The target is a bacterial AIG2-like family protein.

Target sequence: MEKLFSYGTLQLDSVQIATFSRLLKGSKDHLKAHKLDDLQITDPYVIEVSGKAIHQILMPTGNDSDIVEGTVFELTYEELLQADAYEVGDYQRIQVQLASGTKAWVYAHRSVAKETMTSSLTNCVIPA

Starting minibinder sequence: QKEILFRALREFKASSYGNLEEFFEKGAEYFSRYSDELARIAEPFLARYRLAAALQGGSLSDEIERAFVINFRRTMYKWIRNQ

A model of the two together, with the target as the first chain:
């Protein structure tokens, strides 16, 4: 079983049923030393499909008073691959430690994910 | 070439079919005119839709049906963009 921390629309029952054909088991959690920042989307098709020109991205801050609220879900590896297909744009999964101590996947923008993944692999230290 | 595929995706509208089952049923055939890979990516959505409907008592709420259309369009868009 994998764990996925979501701060976005994967938390919605309708999205889970459409993506996984079931509701996932989840519990509330939060990610420290991060904030949600706005990303201006310039691709006209992404704007059309999403209905928004401004999307949120997860940004590390290094300040433990910055938190991102969300839900950690238990899912299979196959379901994790379905979640990958759901996430639009230049996002990829990275491993984080949540405030509860739980290790989970989270989707981050490719540029941010690249930095975080490199740091985690190099030091074997859980960010924040 | 990407512009042709994006236009094809935009023009493949759920509103052009009698219901969402028909929309997914026609998807693989529609996209096979443009790309065998797009057709293969579209193909599993009919089975996913039918499974979800069966598990929800034979029909899906409007909210869930909108989520299916969004999931489909995001998946197809993501593939086209990466070409």
């Amino acid at each position: 079983m994998e764990k996925l921390f979501s701060y976005g629309t994967l938390q919605l029952d309708s999205v889970q049923i459409a993506t996984f054909s079931r509701l996932l088991k989840g519990s509330k959690d939060h990610l420290k030393a991060h904030k949600l920042d706005d990303l201006q989307i310039t691709d006209p098709y992404v704007i059309e499909v999403s209905g928004k020109a401004i999307h949120q991205i997860l940004m590390p801050t290094g300040n433990d008073s910055d938190i991102v609220e969300g839900t950690v879900f238990e899912l299979t590896y196959e379901e994790l691959l379905q979640a990958d297909a759901y996430e639009v744009g230049d996002y990829q999964r990275i491993q984080v430690q949540l405030a509860s101590g739980t290790k989970a996947w989270v989707y981050a923008h490719r540029s941010v994910a690249k930095e975080t993944m490199t740091s985690s692999l190099t030091n074997c230290v859980i960010p924040a | 070439q990407k512009e042709i595929l994006f236009r094809a995706l935009r023009e493949f509208k759920a509103s052009s079919y009698g219901n969402l089952e028909e929309f997914f049923e026609k998807g693989a055939e529609y996209f096979s005119r443009y790309s065998d890979e797009l057709a293969r990516i579209a193909e599993p959505f009919l089975a996913r839709y039918r499974l979800a409907a069966a598990l929800q008592g034979g029909s899906l709420s409007d909210e869930i049906e909108r989520a299916f259309v969004i999931n489909f369009r995001r998946t197809m868009y993501k593939w086209i963009r990466n070409q």

All structures and outcomes here were predicted computationally rather than measured, and real binding may differ.

## Step 1: R10D+F68L+R73F

Predicted binding after R10D+F68L+R73F was far worse than for the parent sequence, the best design so far. Binder Arg10 had rested against target Tyr45 and formed a salt bridge with target Glu48, while binder Phe68 met target Ala18 and binder Arg73 grazed target Val49. The variant could not be placed reliably. Aspartate may have repelled Glu48, but no substitution was tested alone.

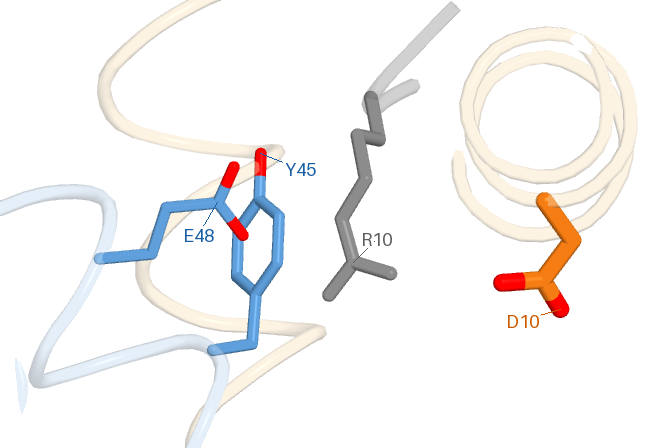
R10D overlaid on the parent sequence's pose near target Tyr45 and Glu48, with the old side chain gray, the new one orange and target residues blue. Here and below, any dashes link polar atoms that lie close in one sampled model; the discussion ignores those that don't recur across predictions.

## Step 2: R10N+E63Y

According to the prediction, R10N+E63Y made the binder worse at holding the target. Binder Glu63 had sat against target Ser14, but the variant's placement was too uncertain to show new contacts. Asparagine cannot form a salt bridge with target Glu48, and tyrosine is bulkier than glutamate, so either substitution could have hurt.

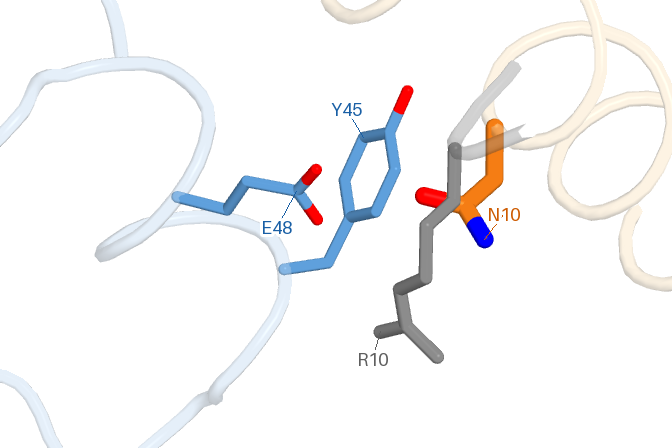
R10N beside target Tyr45 and Glu48.

## Step 3: Q1S+E11N

The binder was changed by Q1S+E11N, and predicted binding improved. Neither position, in a loop and helix 1 respectively, touched the target consistently before or after. Binder Asn71 lost a hydrogen bond to the backbone of target Ala18, but the contacts offered no clear explanation. Both substitutions were carried forward.

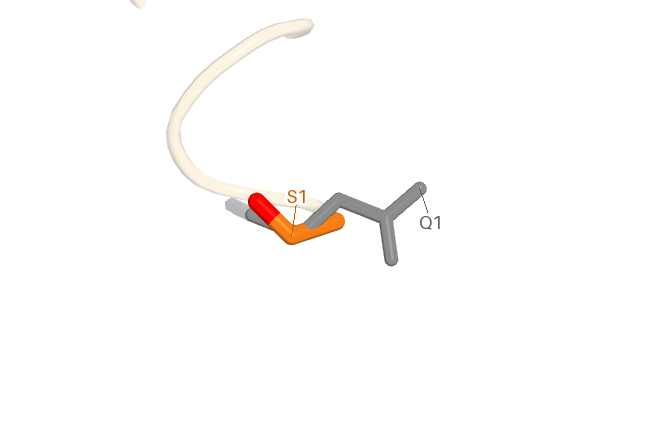
Q1S, with no target residue close enough to draw.

## Step 4: Q56L

Computed binding strength for the Q56L variant seemed lower than for the parent sequence. Leucine, like glutamine, lay against target Ile17 from binder helix 3. Elsewhere, binder Lys78 lost a hydrogen bond to the backbone of target Glu87, while binder Asn71 regained its bond to target Ala18 and binder Arg73 met target Val49. These mixed shifts left the cause unclear.

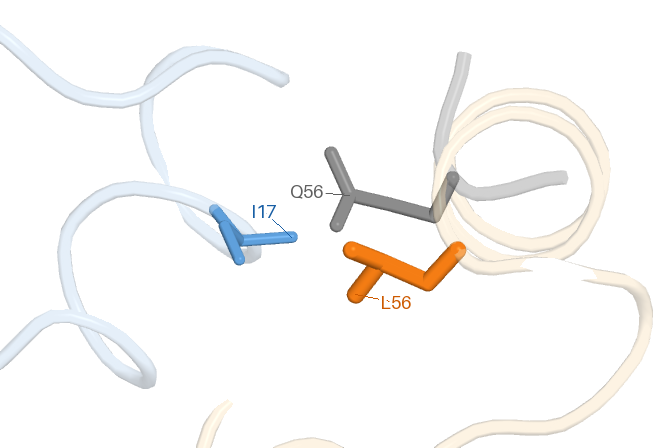
Q56L beside target Ile17.

## Step 5: Q56A+T75A

With Q56A+T75A, the binder's modelled hold on the target loosened. Binder Gln56 had leaned on target Ile17, and Thr75, in binder helix 4, had brushed target Ala85. Neither alanine kept a consistent contact, probably because a methyl group reached too short a distance.

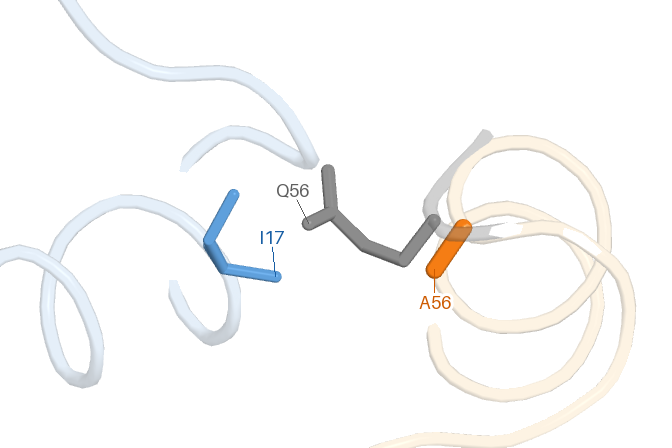
Q56A near target Ile17.

## Step 6: E3R

Expected binding after E3R was worse than that of the parent sequence. Glu3, in binder helix 1, had only grazed target Tyr45, and arginine found no lasting partner. Binder Arg73 also lost a salt bridge with target Glu48, so the charge reversal may have acted indirectly.

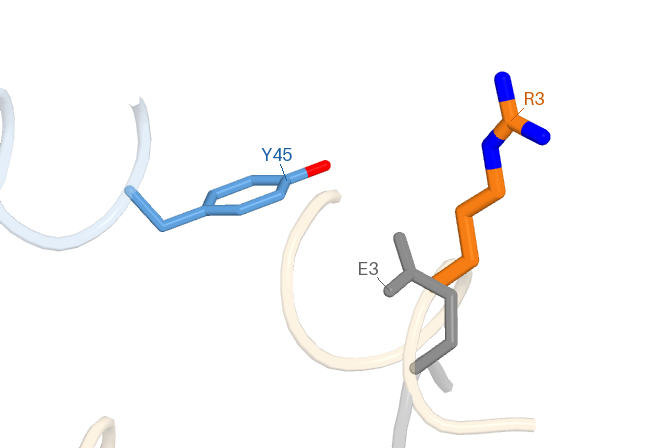
E3R near target Tyr45.

## Step 7: S16E+L51R+L55Y

The prediction indicated that S16E+L51R+L55Y made the binder better at holding the target. Binder loop position 16 still made no regular contact, and position 51, in helix 3, stayed against target Ser21. Binder Leu55 had also touched Ser21, whereas Tyr55 lay against target Arg22 and hydrogen-bonded to the backbone of target Leu23. Tyrosine offers both a broad ring and a hydroxyl for such a loop, although this step did not isolate its contribution. All three substitutions were kept.

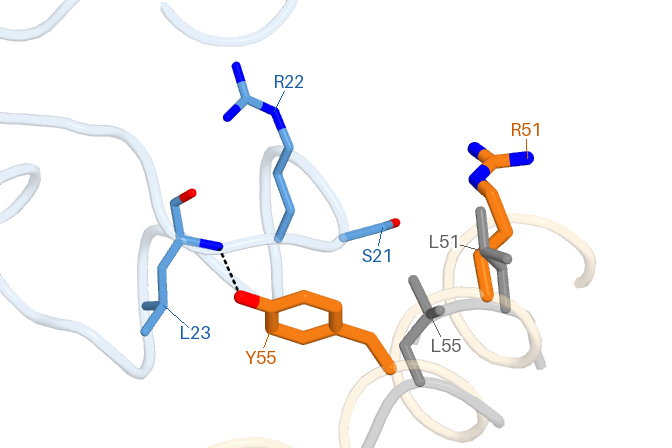
L55Y and L51R with target Ser21, Arg22 and Leu23.

## Step 8: Y77Q+R81Q

The binder received Y77Q+R81Q, and a large impairment of predicted binding followed. In binder helix 4, Tyr77 had hydrogen-bonded to target Asp43 and nestled against target Tyr45, Val46 and Val49. Binder Arg81 had formed a salt bridge with target Asp90 and a hydrogen bond to the backbone of target Gly89.

Gln77 retained only the Tyr45 contact, Gln81 made no stable contact, and binder Arg73 lost its salt bridge. Glutamine lacks both a ring and a charge, and either loss could have mattered.

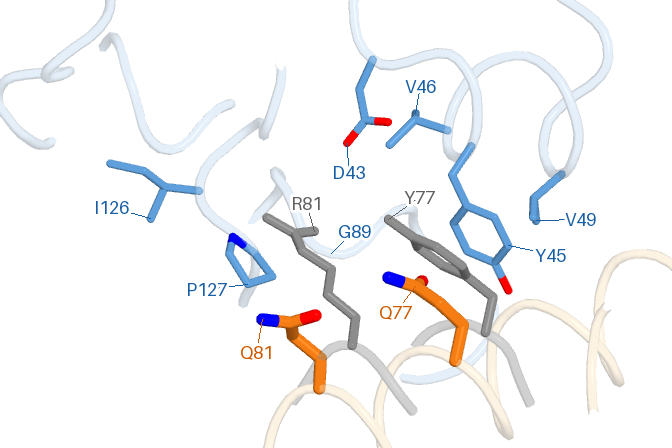
Y77Q+R81Q with target residues including Asp43, Tyr45, Val46, Val49 and Gly89.

## Step 9: R10K+R74V+Y77W

Modelled binding strength for R10K+R74V+Y77W appeared lower than for the parent sequence. Binder Lys10 only skimmed target Glu48, without arginine's salt bridge. Binder Val74 kept Arg74's contacts with target Val49 and Val88 but lost the packing and hydrogen bonds to target Tyr86. Binder Trp77 still met target Tyr45 and Val46, but no longer Val49 or Asp43. Each position gave up a polar interaction, so none could be singled out.

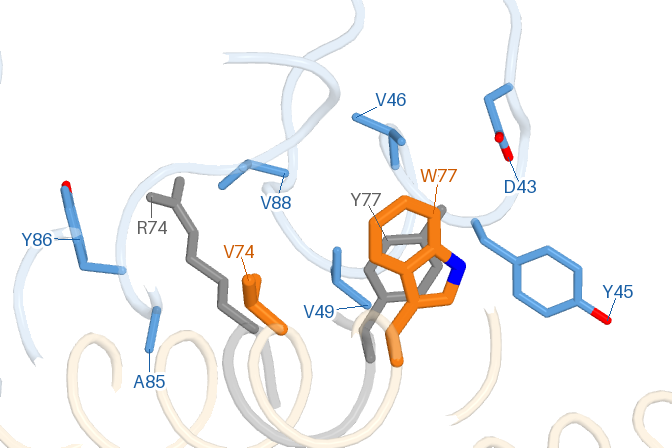
R74V and Y77W with target residues including Asp43, Tyr45, Val49, Tyr86 and Val88.

## Step 10: E63Q

With E63Q, the binder's predicted hold was essentially unchanged. Glutamine sat against target Ser14 from binder helix 4, as glutamate had. The two are similar in shape, suggesting that the charge mattered little. The parent sequence kept Glu63.

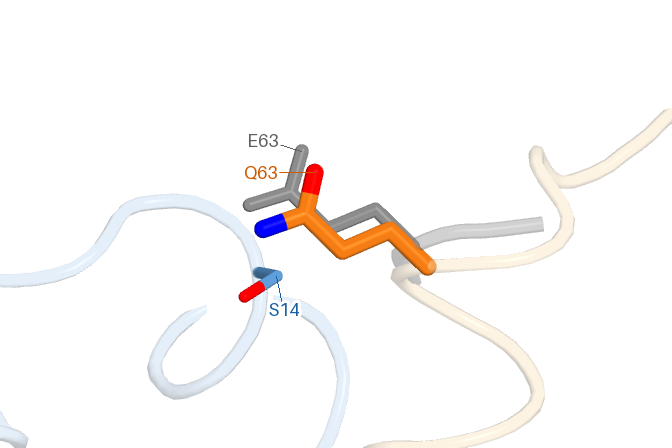
E63Q beside target Ser14.

## Step 11: E63F

After E63F, computed binding was far worse than that of the parent sequence. Binder Glu63 had touched target Ser14, whereas the variant gave no trustworthy arrangement on the target. Together with the tolerated glutamine and the tyrosine in step 2, this suggested that an aromatic ring fitted poorly here.

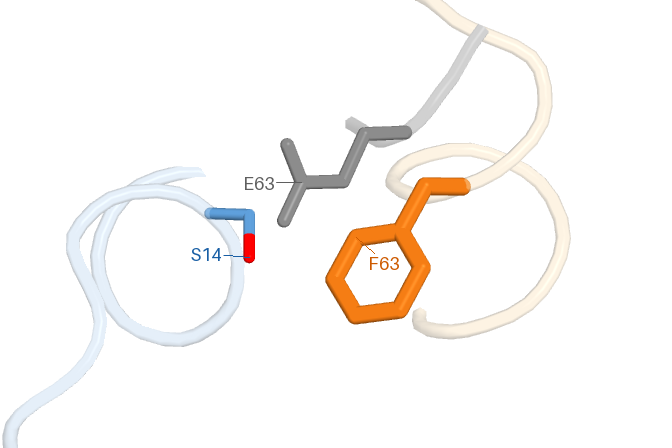
E63F with target Ser14.

## Step 12: R74A

By prediction, R74A left the binder about as good at holding the target. Binder Arg74 had touched target Val49, Tyr86 and Val88 and hydrogen-bonded to Tyr86, while alanine reached only Val88. Those interactions may have just repaid the cost of immobilising arginine and stripping away its water. A well-connected residue can thus be dispensable, although the parent sequence retained Arg74.

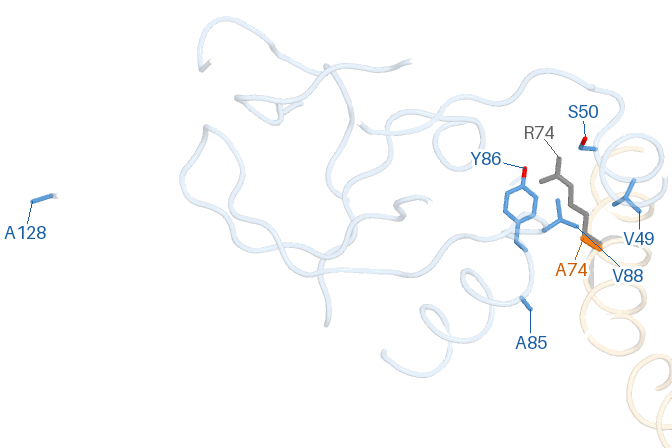
R74A with target residues including Val49, Tyr86 and Val88.

## Step 13: Y55A

The binder was altered by Y55A, and predicted binding suffered. Alanine lost tyrosine's contacts with target Arg22 and Leu23, and binder Arg10 lost its packing against target Tyr45. This single substitution supported the inference that Tyr55 had contributed in step 7.

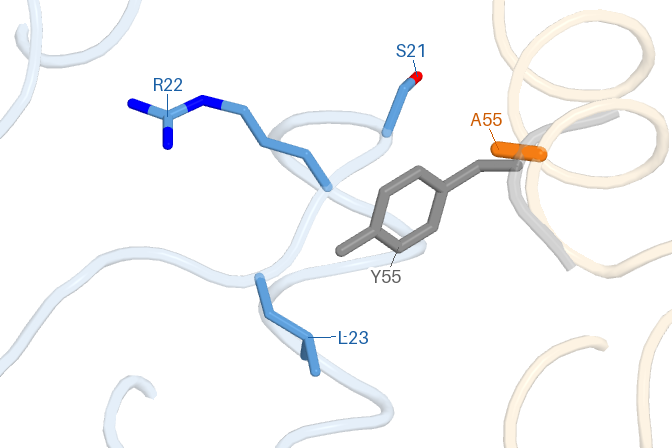
Y55A near target Ser21, Arg22 and Leu23.

## Step 14: Y55E

Expected binding strength for Y55E fell below that of the parent sequence. Glutamate might have paired with target Arg22, but it merely brushed target Ser21 and reproduced neither of tyrosine's contacts. A complementary charge apparently could not replace the ring and hydroxyl.

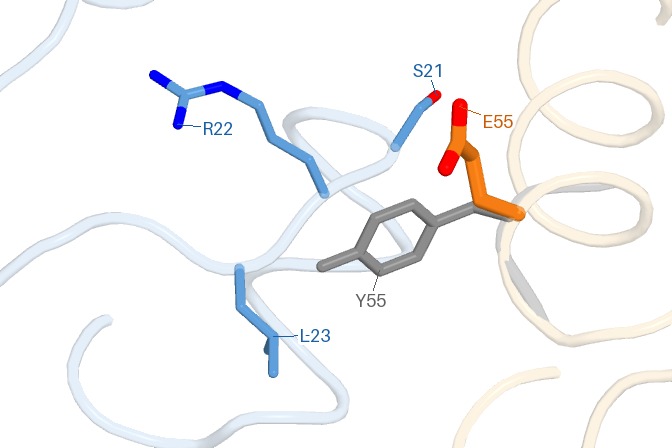
Y55E near target Ser21, Arg22 and Leu23.

## Step 15: Q56L

With Q56L, the binder's modelled hold tightened, and the substitution was kept. Leucine again preserved glutamine's contact with target Ile17, but now binder Tyr55 also settled against Ile17, while binder Arg74 lost a backbone hydrogen bond to target Tyr86.

The same substitution had fared worse in step 4, before S16E+L51R+L55Y. Leucine and tyrosine plausibly formed a small hydrophobic cluster around Ile17, which would explain why the background mattered.

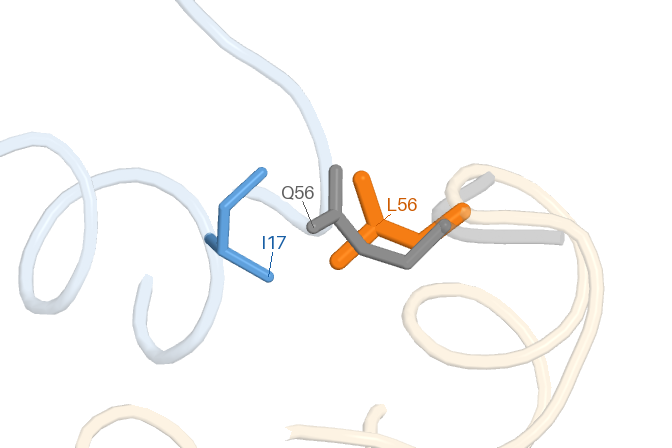
Q56L beside target Ile17.

## Step 16: N71A

Predicted binding after N71A was better than that of the parent sequence, and alanine was retained. Asn71, in binder helix 4, had hydrogen-bonded to target Thr19 and rested on target Tyr86. Alanine only grazed these and target Ala18. Binder Arg48 and Lys78 gained contacts with target Thr19 and Ala85 respectively, while binder Arg10 lost its salt bridge. The smaller side chain may have let its neighbours settle closer.

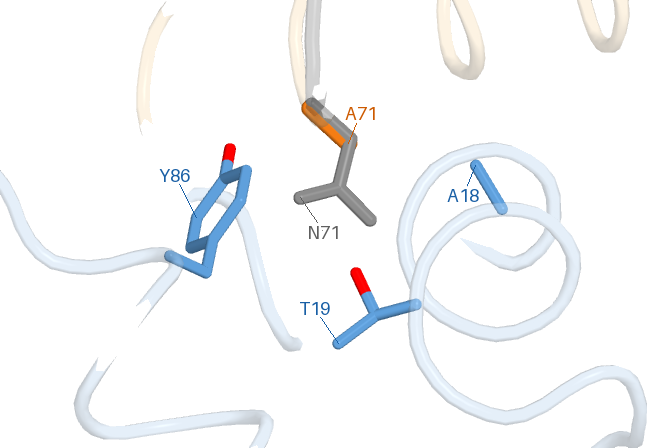
N71A with target Ala18, Thr19 and Tyr86.

## What the predictions favored

The best design combined Q1S+E11N+S16E+L51R+L55Y+Q56L+N71A. It was predicted to bind far better than the start, with a confidently modelled interface.

Final sequence: SKEILFRALRNFKASEYGNLEEFFEKGAEYFSRYSDELARIAEPFLARYRRAAAYLGGSLSDEIERAFVIAFRRTMYKWIRNQ

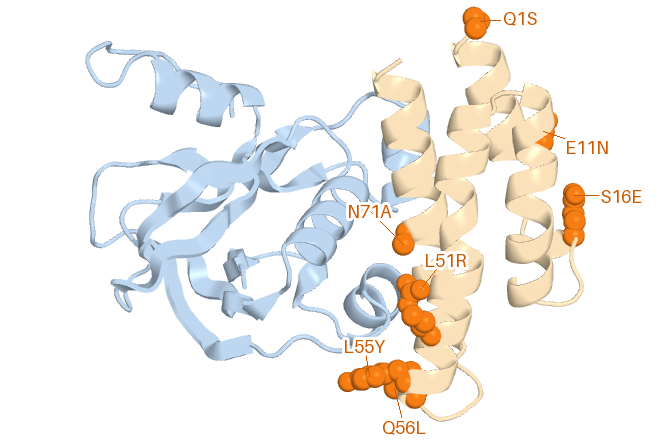
The final complex, with the target pale blue, the binder pale orange and side chains that differ from the start as orange spheres.

Binder helices 3 and 4 carried most of the interface, with Leu9 and Arg10 of helix 1 adding contacts to target Tyr45. In helix 3, the predictions favored tyrosine at 55 for target Arg22 and Leu23 and, in that background, leucine at 56, joining binder Ile64 and Phe68 around target Ile17.

In helix 4, they favored glutamate or glutamine at 63 and a small alanine at 71, while 74 tolerated alanine. Binder Tyr77 and Arg81, never tested singly, appeared worth keeping: an aromatic hydrogen-bond donor for target Asp43, Tyr45 and Val46, and a positive charge for target Asp90.

The predictions argued against aromatic rings at binder position 63, alanine or glutamate at 55, arginine at 3, and paired glutamines at 77 and 81. Replacing binder Arg10 also fared poorly, though it was only ever tried alongside other substitutions.